# Reading a Helical Interface: A Minibinder on a Response Regulator

## The phenylalanine and its surroundings

The most distinctive feature of this site is a phenylalanine on one of the target's helices, an exposed aromatic ring with nonpolar neighbors on one side and charged residues close by. The target is a response regulator transcription factor from Chloroflexota, and the binder is a 63-residue minibinder made of three helices. Everything below is computed: a model predicted both the structures and how well each design should bind, and nothing was measured in a laboratory.

Target sequence: MGDTENTIRGLEIGADEYLTKPVAKREFLARVRTMLRRAKAPDDAPIEYQDTVIALDLLTHSARCRGEEIQMRPTEFRLLTYLALNHERVLSPQELLDNVWGSERGSLDSLKWHVSALREKLEPDQKKPKIIVTFPRVGYRYIRP

Starting binder sequence: SRKEELLRKIDEIAAKPNPSVKDARALHGAYMNYRHYEPDDDEIFSKYYKAMMKVIEREERKQ

Backbone model:
Amino acid sequence: MGDTENTIRGLEIGADEYLTKPVAKREFLARVRTMLRRAKAPDDAPIEYQDTVIALDLLTHSARCRGEEIQMRPTEFRLLTYLALNHERVLSPQELLDNVWGSERGSLDSLKWHVSALREKLEPDQKKPKIIVTFPRVGYRYIRP
Amino acid sequence: SRKEELLRKIDEIAAKPNPSVKDARALHGAYMNYRHYEPDDDEIFSKYYKAMMKVIEREERKQ
């Protein structure tokens, strides 16, 4: 059970302490994430995805690749998320269009361009992709390392 | 702009006297995304911190 007196002092004075110390900010953010995970119902959508190559924060739509934050367009993030969360199977272009673009009216050309953009950001050699792999005439699969 | 949209979301939730856990999820998401634009904005961190502490304190009491 938390210390009510320390919590009240934290609300009254704590932000100033956290503003001056990056480590304390990191610790607070970890405390927030712990609380949010504990409050998550089993049926709630995932709040994060992580493997040895990428880390996705599904609450903020932000990504890291090999520890470095990378910028992504919103549709690129949704595409990567869908691929990564379904890494166990090859995803057809139609399933990807339906679930990533939905009512935004995506096309096969848009999908191809977004896959290319993801490869540019994730693959050590985008001409020889090993993370987002094309299965000709079937679709795409995220290869979890 | 996306930055301005994120600020509006942060301000909206931070103004609530008793934010819910759902509010806390939305606030956390908005703040983490906002950091991409302004990583050193101490004013916005302070708003985030104060609102989050209300939720954390309440949730820890439930245990």
């Amino acid at each position: 059970m938390g210390d009510t007196e320390n919590t009240i002092r934290g609300l009254e004075i704590g932000a100033d302490e956290y503003l001056t110390k990056p480590v304390a900010k990191r610790e607070f953010l970890a405390r927030v994430r712990t609380m949010l995970r504990r409050a998550k119902a089993p049926d709630d959508a995932p709040i994060e995805y992580q493997d040895t190559v990428i880390a996705l924060d599904l609450l903020t739509h932000s990504a890291r690749c090999r520890g470095e934050e990378i910028q992504m367009r919103p549709t690129e993030f949704r595409l990567l998320t869908y691929l990564a969360l379904n890494h166990e199977r090859v995803l057809s272009p139609q399933e990807l269009l339906d679930n990533v673009w939905g009512s935004e009216r995506g096309s096969l050309d848009s999908l191809k361009w977004h896959v290319s953009a993801l490869r540019e950001k994730l693959e050590p050699d985008q001409k020889k992709p090993k993370i987002i792999v094309t299965f000709p005439r079937v679709g795409y699969r995220y290869i979890r390392p | 702009s996306r930055k301005e949209e994120l600020l509006r979301k942060i301000d909206e939730i931070a103004a609530k006297p008793n934010p819910s856990v759902k509010d806390a999820r939305a606030l956390h998401g908005a703040y983490m995304n906002y950091r991409h634009y302004e990583p050193d904005d101490d004013e916005i961190f302070s708003k985030y911190y104060k609102a989050m502490m209300k939720v954390i304190e309440r949730e820890e009491r439930k245990q």

The phenylalanine is target Phe28. In the starting design, helix 3 of the binder covered it with Tyr48, Tyr49, Met52, Met53 and Ile56. Farther along that helix, binder Glu60 paired with target Arg31. Helix 2 ran beside a second patch, where binder Arg25 met target Leu36, Leu59 and Asp44, and binder His28 lay against Val32 and Leu36. Each round below changed one or more binder residues and compared the result with the incumbent, the best design so far.

## Helix 2 and the central tyrosine

The first round made the mutations R25Y + H28M, both on helix 2. The pair ranked about level with the incumbent, so the starting design stayed in place. Arg25 had formed a salt bridge with target Asp44 and a side-chain hydrogen bond to the backbone of Ala39. Tyr25 gave up both, but bonded to the backbone of Leu36 and still lay against Asp44. Met28 kept Val32 and exchanged Leu36 for Leu59. The binder also shifted on the target, and the losses and gains may roughly have cancelled.

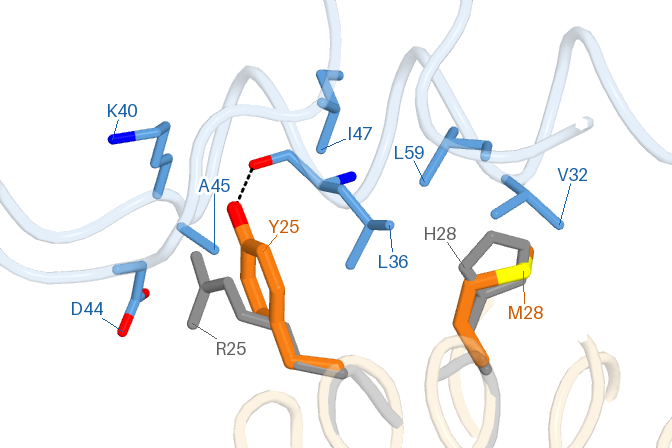
Close-up of R25Y + H28M, with the old side chains gray, the new ones orange and target residues including Leu36, Asp44 and Leu59 blue. Here and below, any dashes link polar atoms that lie close in one sampled model; some don't hold up in repeat predictions, and the text doesn't count them.

The second round made a single mutation, Y49K, in the middle of helix 3. It ranked far worse, and the incumbent was kept. Tyr49 had rested on target Gly14, Ala15, Tyr18 and Phe28, while its side chain bonded to the backbone of Gly10. For Lys49 the model offered no placement that could be trusted, so its new contacts cannot be read. A likely reason for the drop is that lysine put a charged, flexible chain where an aromatic ring had met mostly nonpolar neighbors.

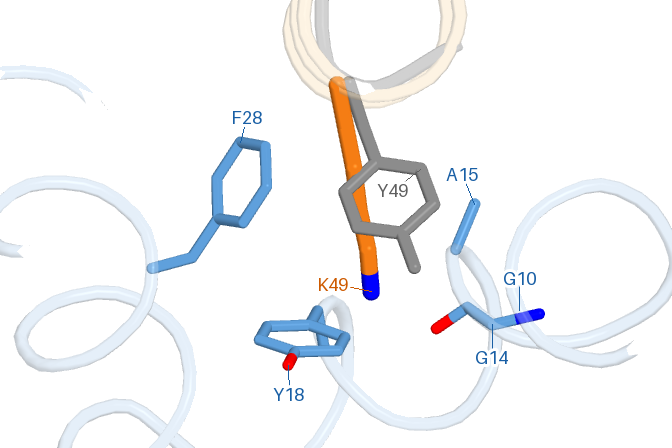
Close-up of Y49K, with target residues Gly10, Gly14, Ala15, Tyr18 and Phe28.

The third round combined R35W on helix 2 with Y48F + M53S on helix 3. Predicted affinity was essentially unchanged, and none of the three was carried forward. Phe48 kept the contacts of Tyr48 with target Phe28 and Leu29, which suggests that the tyrosine's hydroxyl mattered little there. Ser53, small and polar, lost Leu11 and only grazed Phe28. Trp35 found no lasting contact, much as Arg35 had only brushed Leu29. The binder shifted, and new contacts elsewhere, including a salt bridge from binder Arg2 to target Glu104, may have masked individual effects.

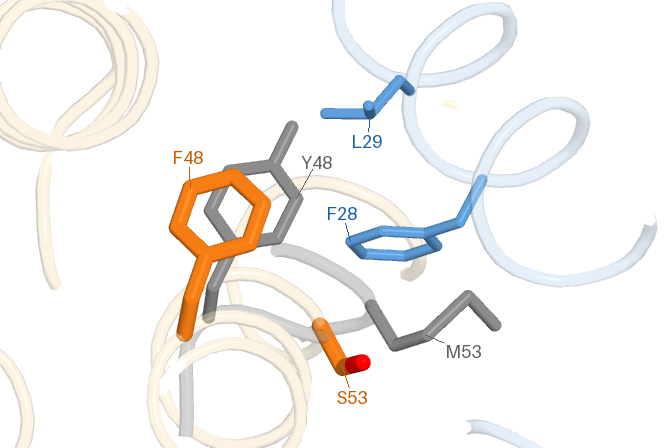
Close-up of Y48F + M53S, with target residues Phe28 and Leu29.

## The middle of helix 2

The fourth round made H28A + M32Q + R35W, all on helix 2. The trio ranked level with the incumbent, which again remained. Ala28 lost the histidine's packing on target Val32 and Leu36, keeping only slight contact with Leu36 and Leu59. Gln32 left Leu29 and Thr60 and lay against His61 instead. Trp35 again had no steady partner. As the binder resettled, its His36 reached target Arg78, while Asp42 lost both Leu19 and its salt bridge with target Lys25. With so much moving at once, the contacts do not show what any one mutation was worth.

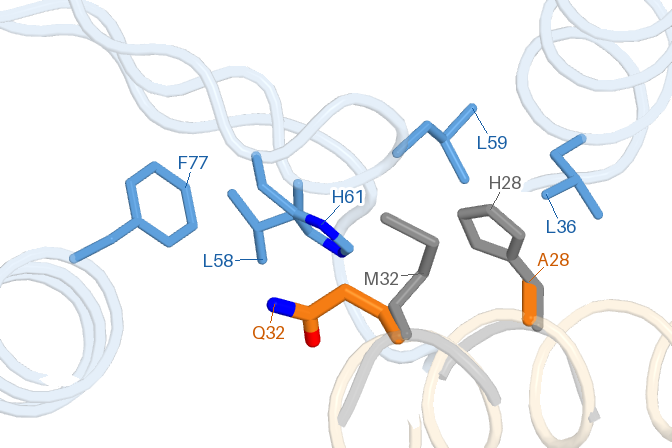
Close-up of H28A + M32Q, with target residues including Leu36, Leu59 and His61.

The fifth round made H28A + Y31F, also on helix 2. This pair ranked far better, and both mutations were carried into a new incumbent. Neither new side chain did much itself: Ala28 just touched target Leu59, and Phe31 had no steady contact. The gains appeared at their neighbors after a shift of the binder. Arg25 now bonded through its side chain to the backbone of Ala45, and Met32 packed against Leu59 and His61. The smaller alanine may have let helix 2 settle closer, but H28A had brought no gain in the previous round's combination, and the share owed to Y31F is unknown.

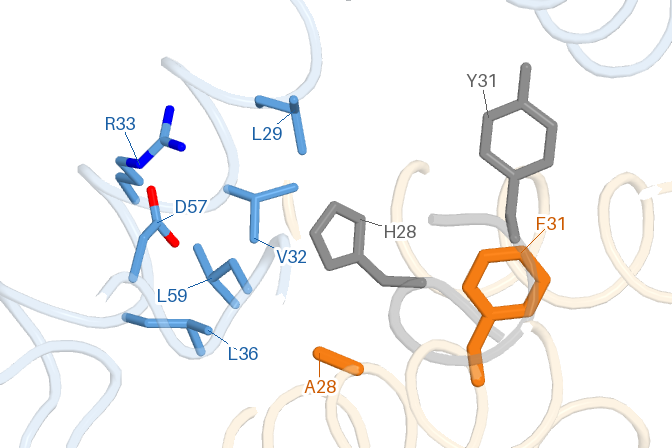
Close-up of H28A + Y31F, with target residues including Val32, Leu36 and Leu59.

The sixth round made R25K, at the helix 2 position facing target Asp44. It ranked far worse, and Arg25 was retained. In the incumbent, Arg25 bonded to the backbones of Leu36 and Ala45, packed along Leu36, Lys40, Asp44 and Ala45, and formed a salt bridge with Asp44. Lys25 kept the salt bridge and the contact with Leu36, but lost both backbone bonds. Positive charge alone was evidently not enough. Arginine has more hydrogen-bonding groups than lysine, which probably explains the difference.

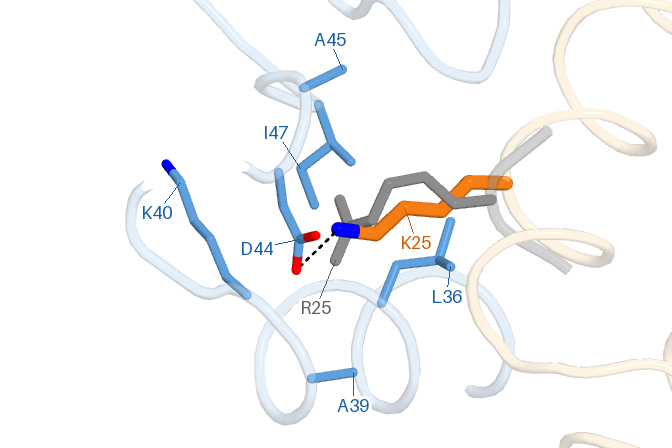
Close-up of R25K, with target residues including Leu36, Asp44 and Ala45.

## From the strand at His61 to the helix at Arg31

The seventh round made M32I on helix 2 with K50R + E57D on helix 3. Together they ranked better, and all three joined the incumbent. Ile32 kept the methionine's contacts with target Leu59, Thr60 and His61. Arg50 lost the lysine's salt bridge with Glu12 and its packing on Leu11 and Glu12, at least in this model. Asp57 formed a salt bridge with Arg31, which Glu57 had only grazed. That new pairing of opposite charges is a plausible source of the gain, though the three mutations were never tested apart.

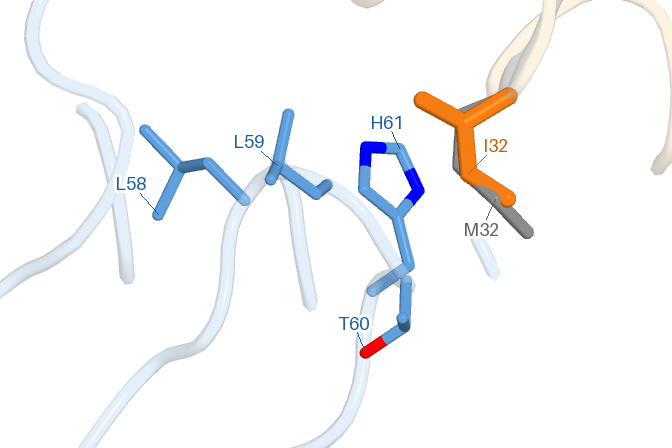
Close-up of M32I, with target residues Leu58, Leu59, Thr60 and His61.

The eighth round made E43Y, near the start of helix 3. The change ranked worse, and Glu43 stayed. Glu43 had no steady contact with the target, whereas Tyr43 packed against target Glu12. The mutation thus added a contact and still lowered the predicted affinity, a result the contacts do not explain.

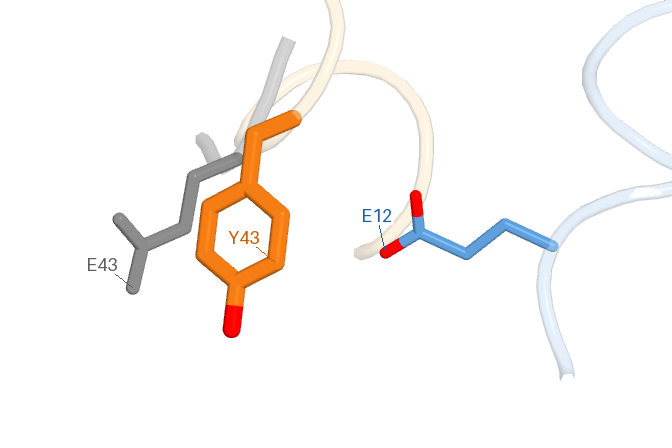
Close-up of E43Y, with target residue Glu12.

The ninth round made E5K, on helix 1. It made no real difference to the ranking, and the incumbent was unchanged. Glu5 had only skimmed target Ser103, and Lys5 did not touch the target steadily. Even a reversal of charge probably matters little at a position with so slight a role.

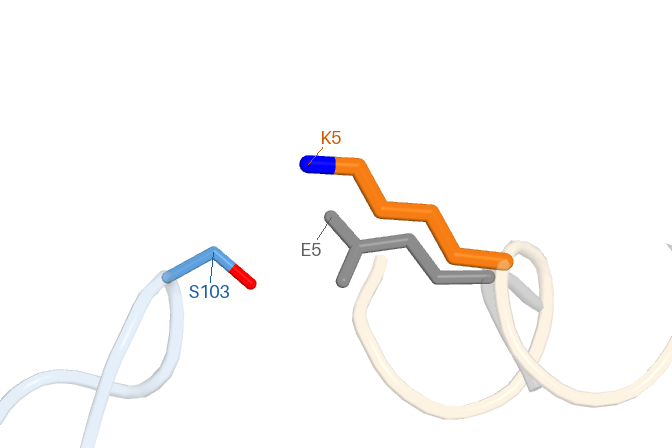
Close-up of E5K, with target residue Ser103.

The tenth round made H36E, toward the end of helix 2. It ranked better, and Glu36 was carried forward. His36 had hydrogen-bonded to target His61 and packed on His61 and Pro74. Glu36 gave up His61, kept Pro74 and formed a salt bridge with Arg78. Since this was a lone mutation, the gain belongs to it, and the likeliest reason is the negative charge placed beside the target's positive arginine.

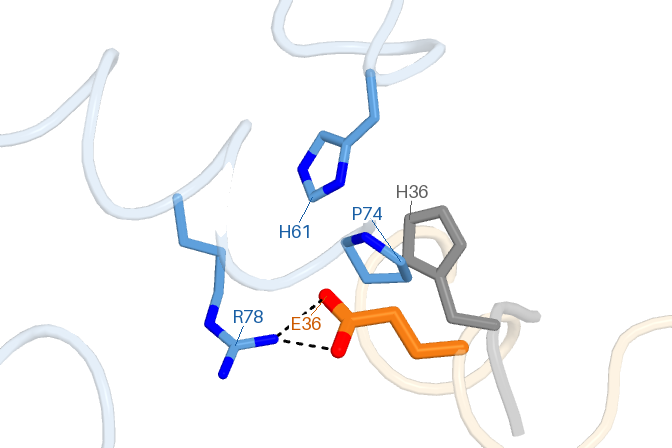
Close-up of H36E, with target residues His61, Pro74 and Arg78.

## The Ser103 loop, helix 1 and the flanks

The eleventh round made R2W + E5T on helix 1 with M53I on helix 3. The combination ranked far worse and was dropped. Arg2 had packed on target Arg78 and Glu104, and its backbone had bonded to Ser103, despite the like charge of Arg78 nearby. Trp2 barely met Ser103. Thr5 had no steady contact, and Ile53 kept Phe28 but lost Leu11. The lost contacts at positions 2 and 53 may both have contributed, but this round cannot divide the blame.

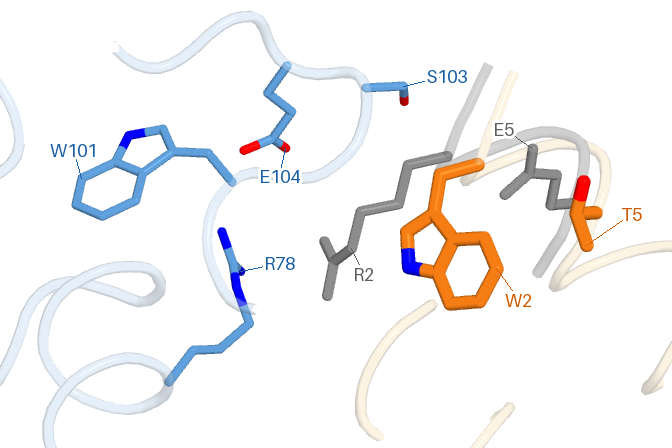
Close-up of R2W + E5T, with target residues Arg78, Trp101, Ser103 and Glu104.

The twelfth round made R2Y on helix 1 with S46V + D57Y on helix 3. Predicted affinity was lower, and the incumbent held. Tyr2, like Trp2, kept only a faint contact with Ser103. Val46 gained packing on target Ala15. Tyr57 reached Leu11 but could not replace aspartate's salt bridge with Arg31, having no negative charge to offer. That loss may have outweighed the new packing, although the mutations were not separated.

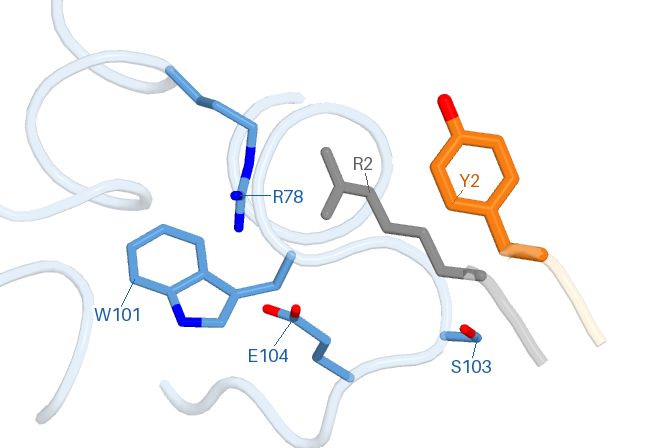
Close-up of R2Y, with target residues Arg78, Trp101, Ser103 and Glu104.

The thirteenth round returned to helix 2 with R25H. It ranked worse, and Arg25 stayed once more. His25 still packed on target Leu36, Lys40 and Asp44, and hydrogen-bonded to Asp44, but the bonds to the backbones of Leu36 and Ala45 disappeared, as they had with lysine. Histidine's shorter side chain probably could not serve all of arginine's partners.

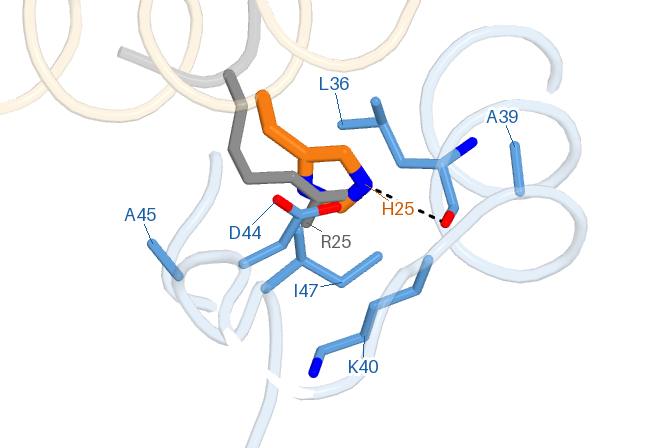
Close-up of R25H, with target residues including Leu36, Asp44 and Ala45.

The fourteenth round made A28R + N33D on helix 2 with E60P on helix 3. The set ranked far worse, and none of it was kept. Ala28 and Asn33 had made only slight contacts, while Glu60 had held a salt bridge with target Arg31. The model could not place any of the three new side chains reliably. Proline generally disrupts a helix and cannot replace glutamate's charge, so E60P is a reasonable suspect, but not a proven one.

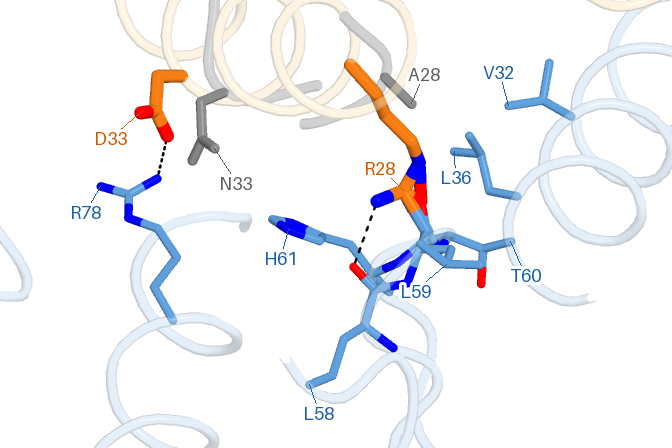
Close-up of A28R + N33D, with target residues including Leu36, Leu59, His61 and Arg78.

The fifteenth round made N33D on helix 2 with Y49M on helix 3. The pair ranked worse, leaving the incumbent as it was. Asp33 gained a hydrogen bond to target His61. Met49 kept Phe28 and picked up Tyr18, but lost the tyrosine's packing on Gly14 and Ala15. Methionine is nonpolar but lacks an aromatic ring, which may be why it was a poor substitute.

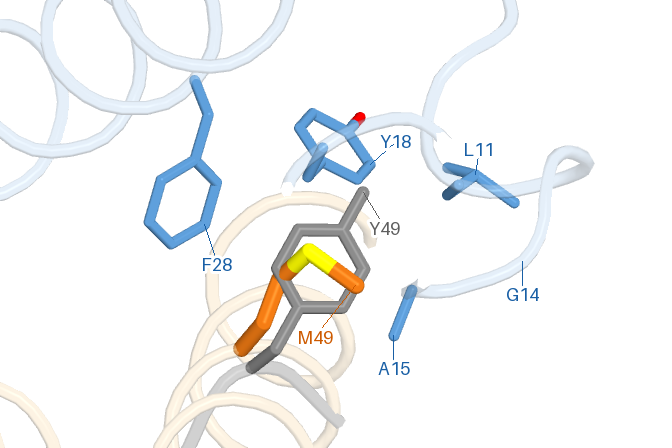
Close-up of Y49M, with target residues including Gly14, Ala15, Tyr18 and Phe28.

The sixteenth round made E59Q, near the end of helix 3. It ranked on a par with the incumbent, which was not replaced. Glu59 and Gln59 both packed on target Met35. The two side chains are similar in size, and the lost charge had no opposite partner among the listed contacts, so a small effect is unsurprising.

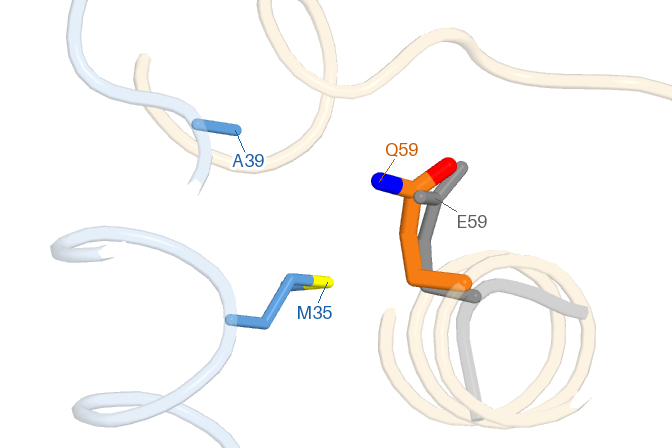
Close-up of E59Q, with target residues Met35 and Ala39.

## The finished interface and what the target wants

The best design was therefore the incumbent from the tenth round, carrying H28A + Y31F + M32I + H36E + K50R + E57D. It ranked far better than the starting design.

Final binder sequence: SRKEELLRKIDEIAAKPNPSVKDARALAGAFINYREYEPDDDEIFSKYYRAMMKVIDREERKQ

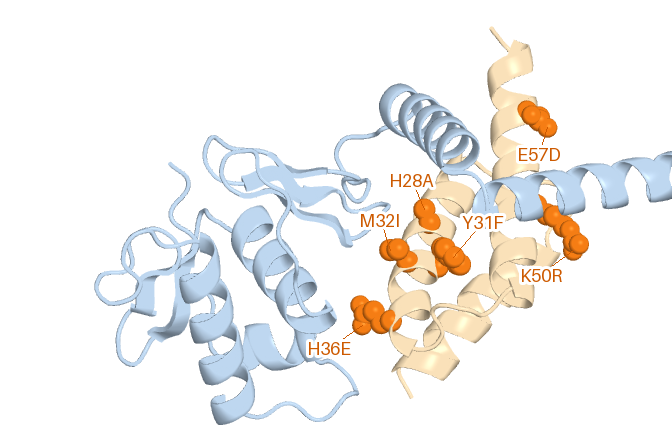
The whole final complex, with the target pale blue, the binder pale orange and the side chains that differ from the start shown as orange spheres.

The predictions favor a binder that covers target Phe28 with nonpolar and aromatic side chains from helix 3. Position 49 asks for tyrosine: lysine alone ranked far worse, and methionine lost ground alongside N33D. Position 25 carries the other anchor. There, arginine joins Asp44 to the backbones of Leu36 and Ala45, and neither lysine nor histidine matched it once the binder had settled. Tyrosine held level, but only with H28M and in the starting design.

Acids suit the positions facing the target's arginines. Glu36 opposite Arg78 has the clearest support, while Asp57 and Glu60 opposite Arg31 rest on combined mutations. A small residue at 28 and a nonpolar one at 32 belong to the best design, though neither was isolated. Arg2 is probably worth keeping, since both aromatic replacements lost its contacts in combinations that ranked lower. Positions 5 and 59 appear tolerant.

The predictions advise against placing a lone charge among the nonpolar neighbors of Tyr49, against trading away Arg25's backbone bonds, and against assuming that any added contact helps, as E43Y showed.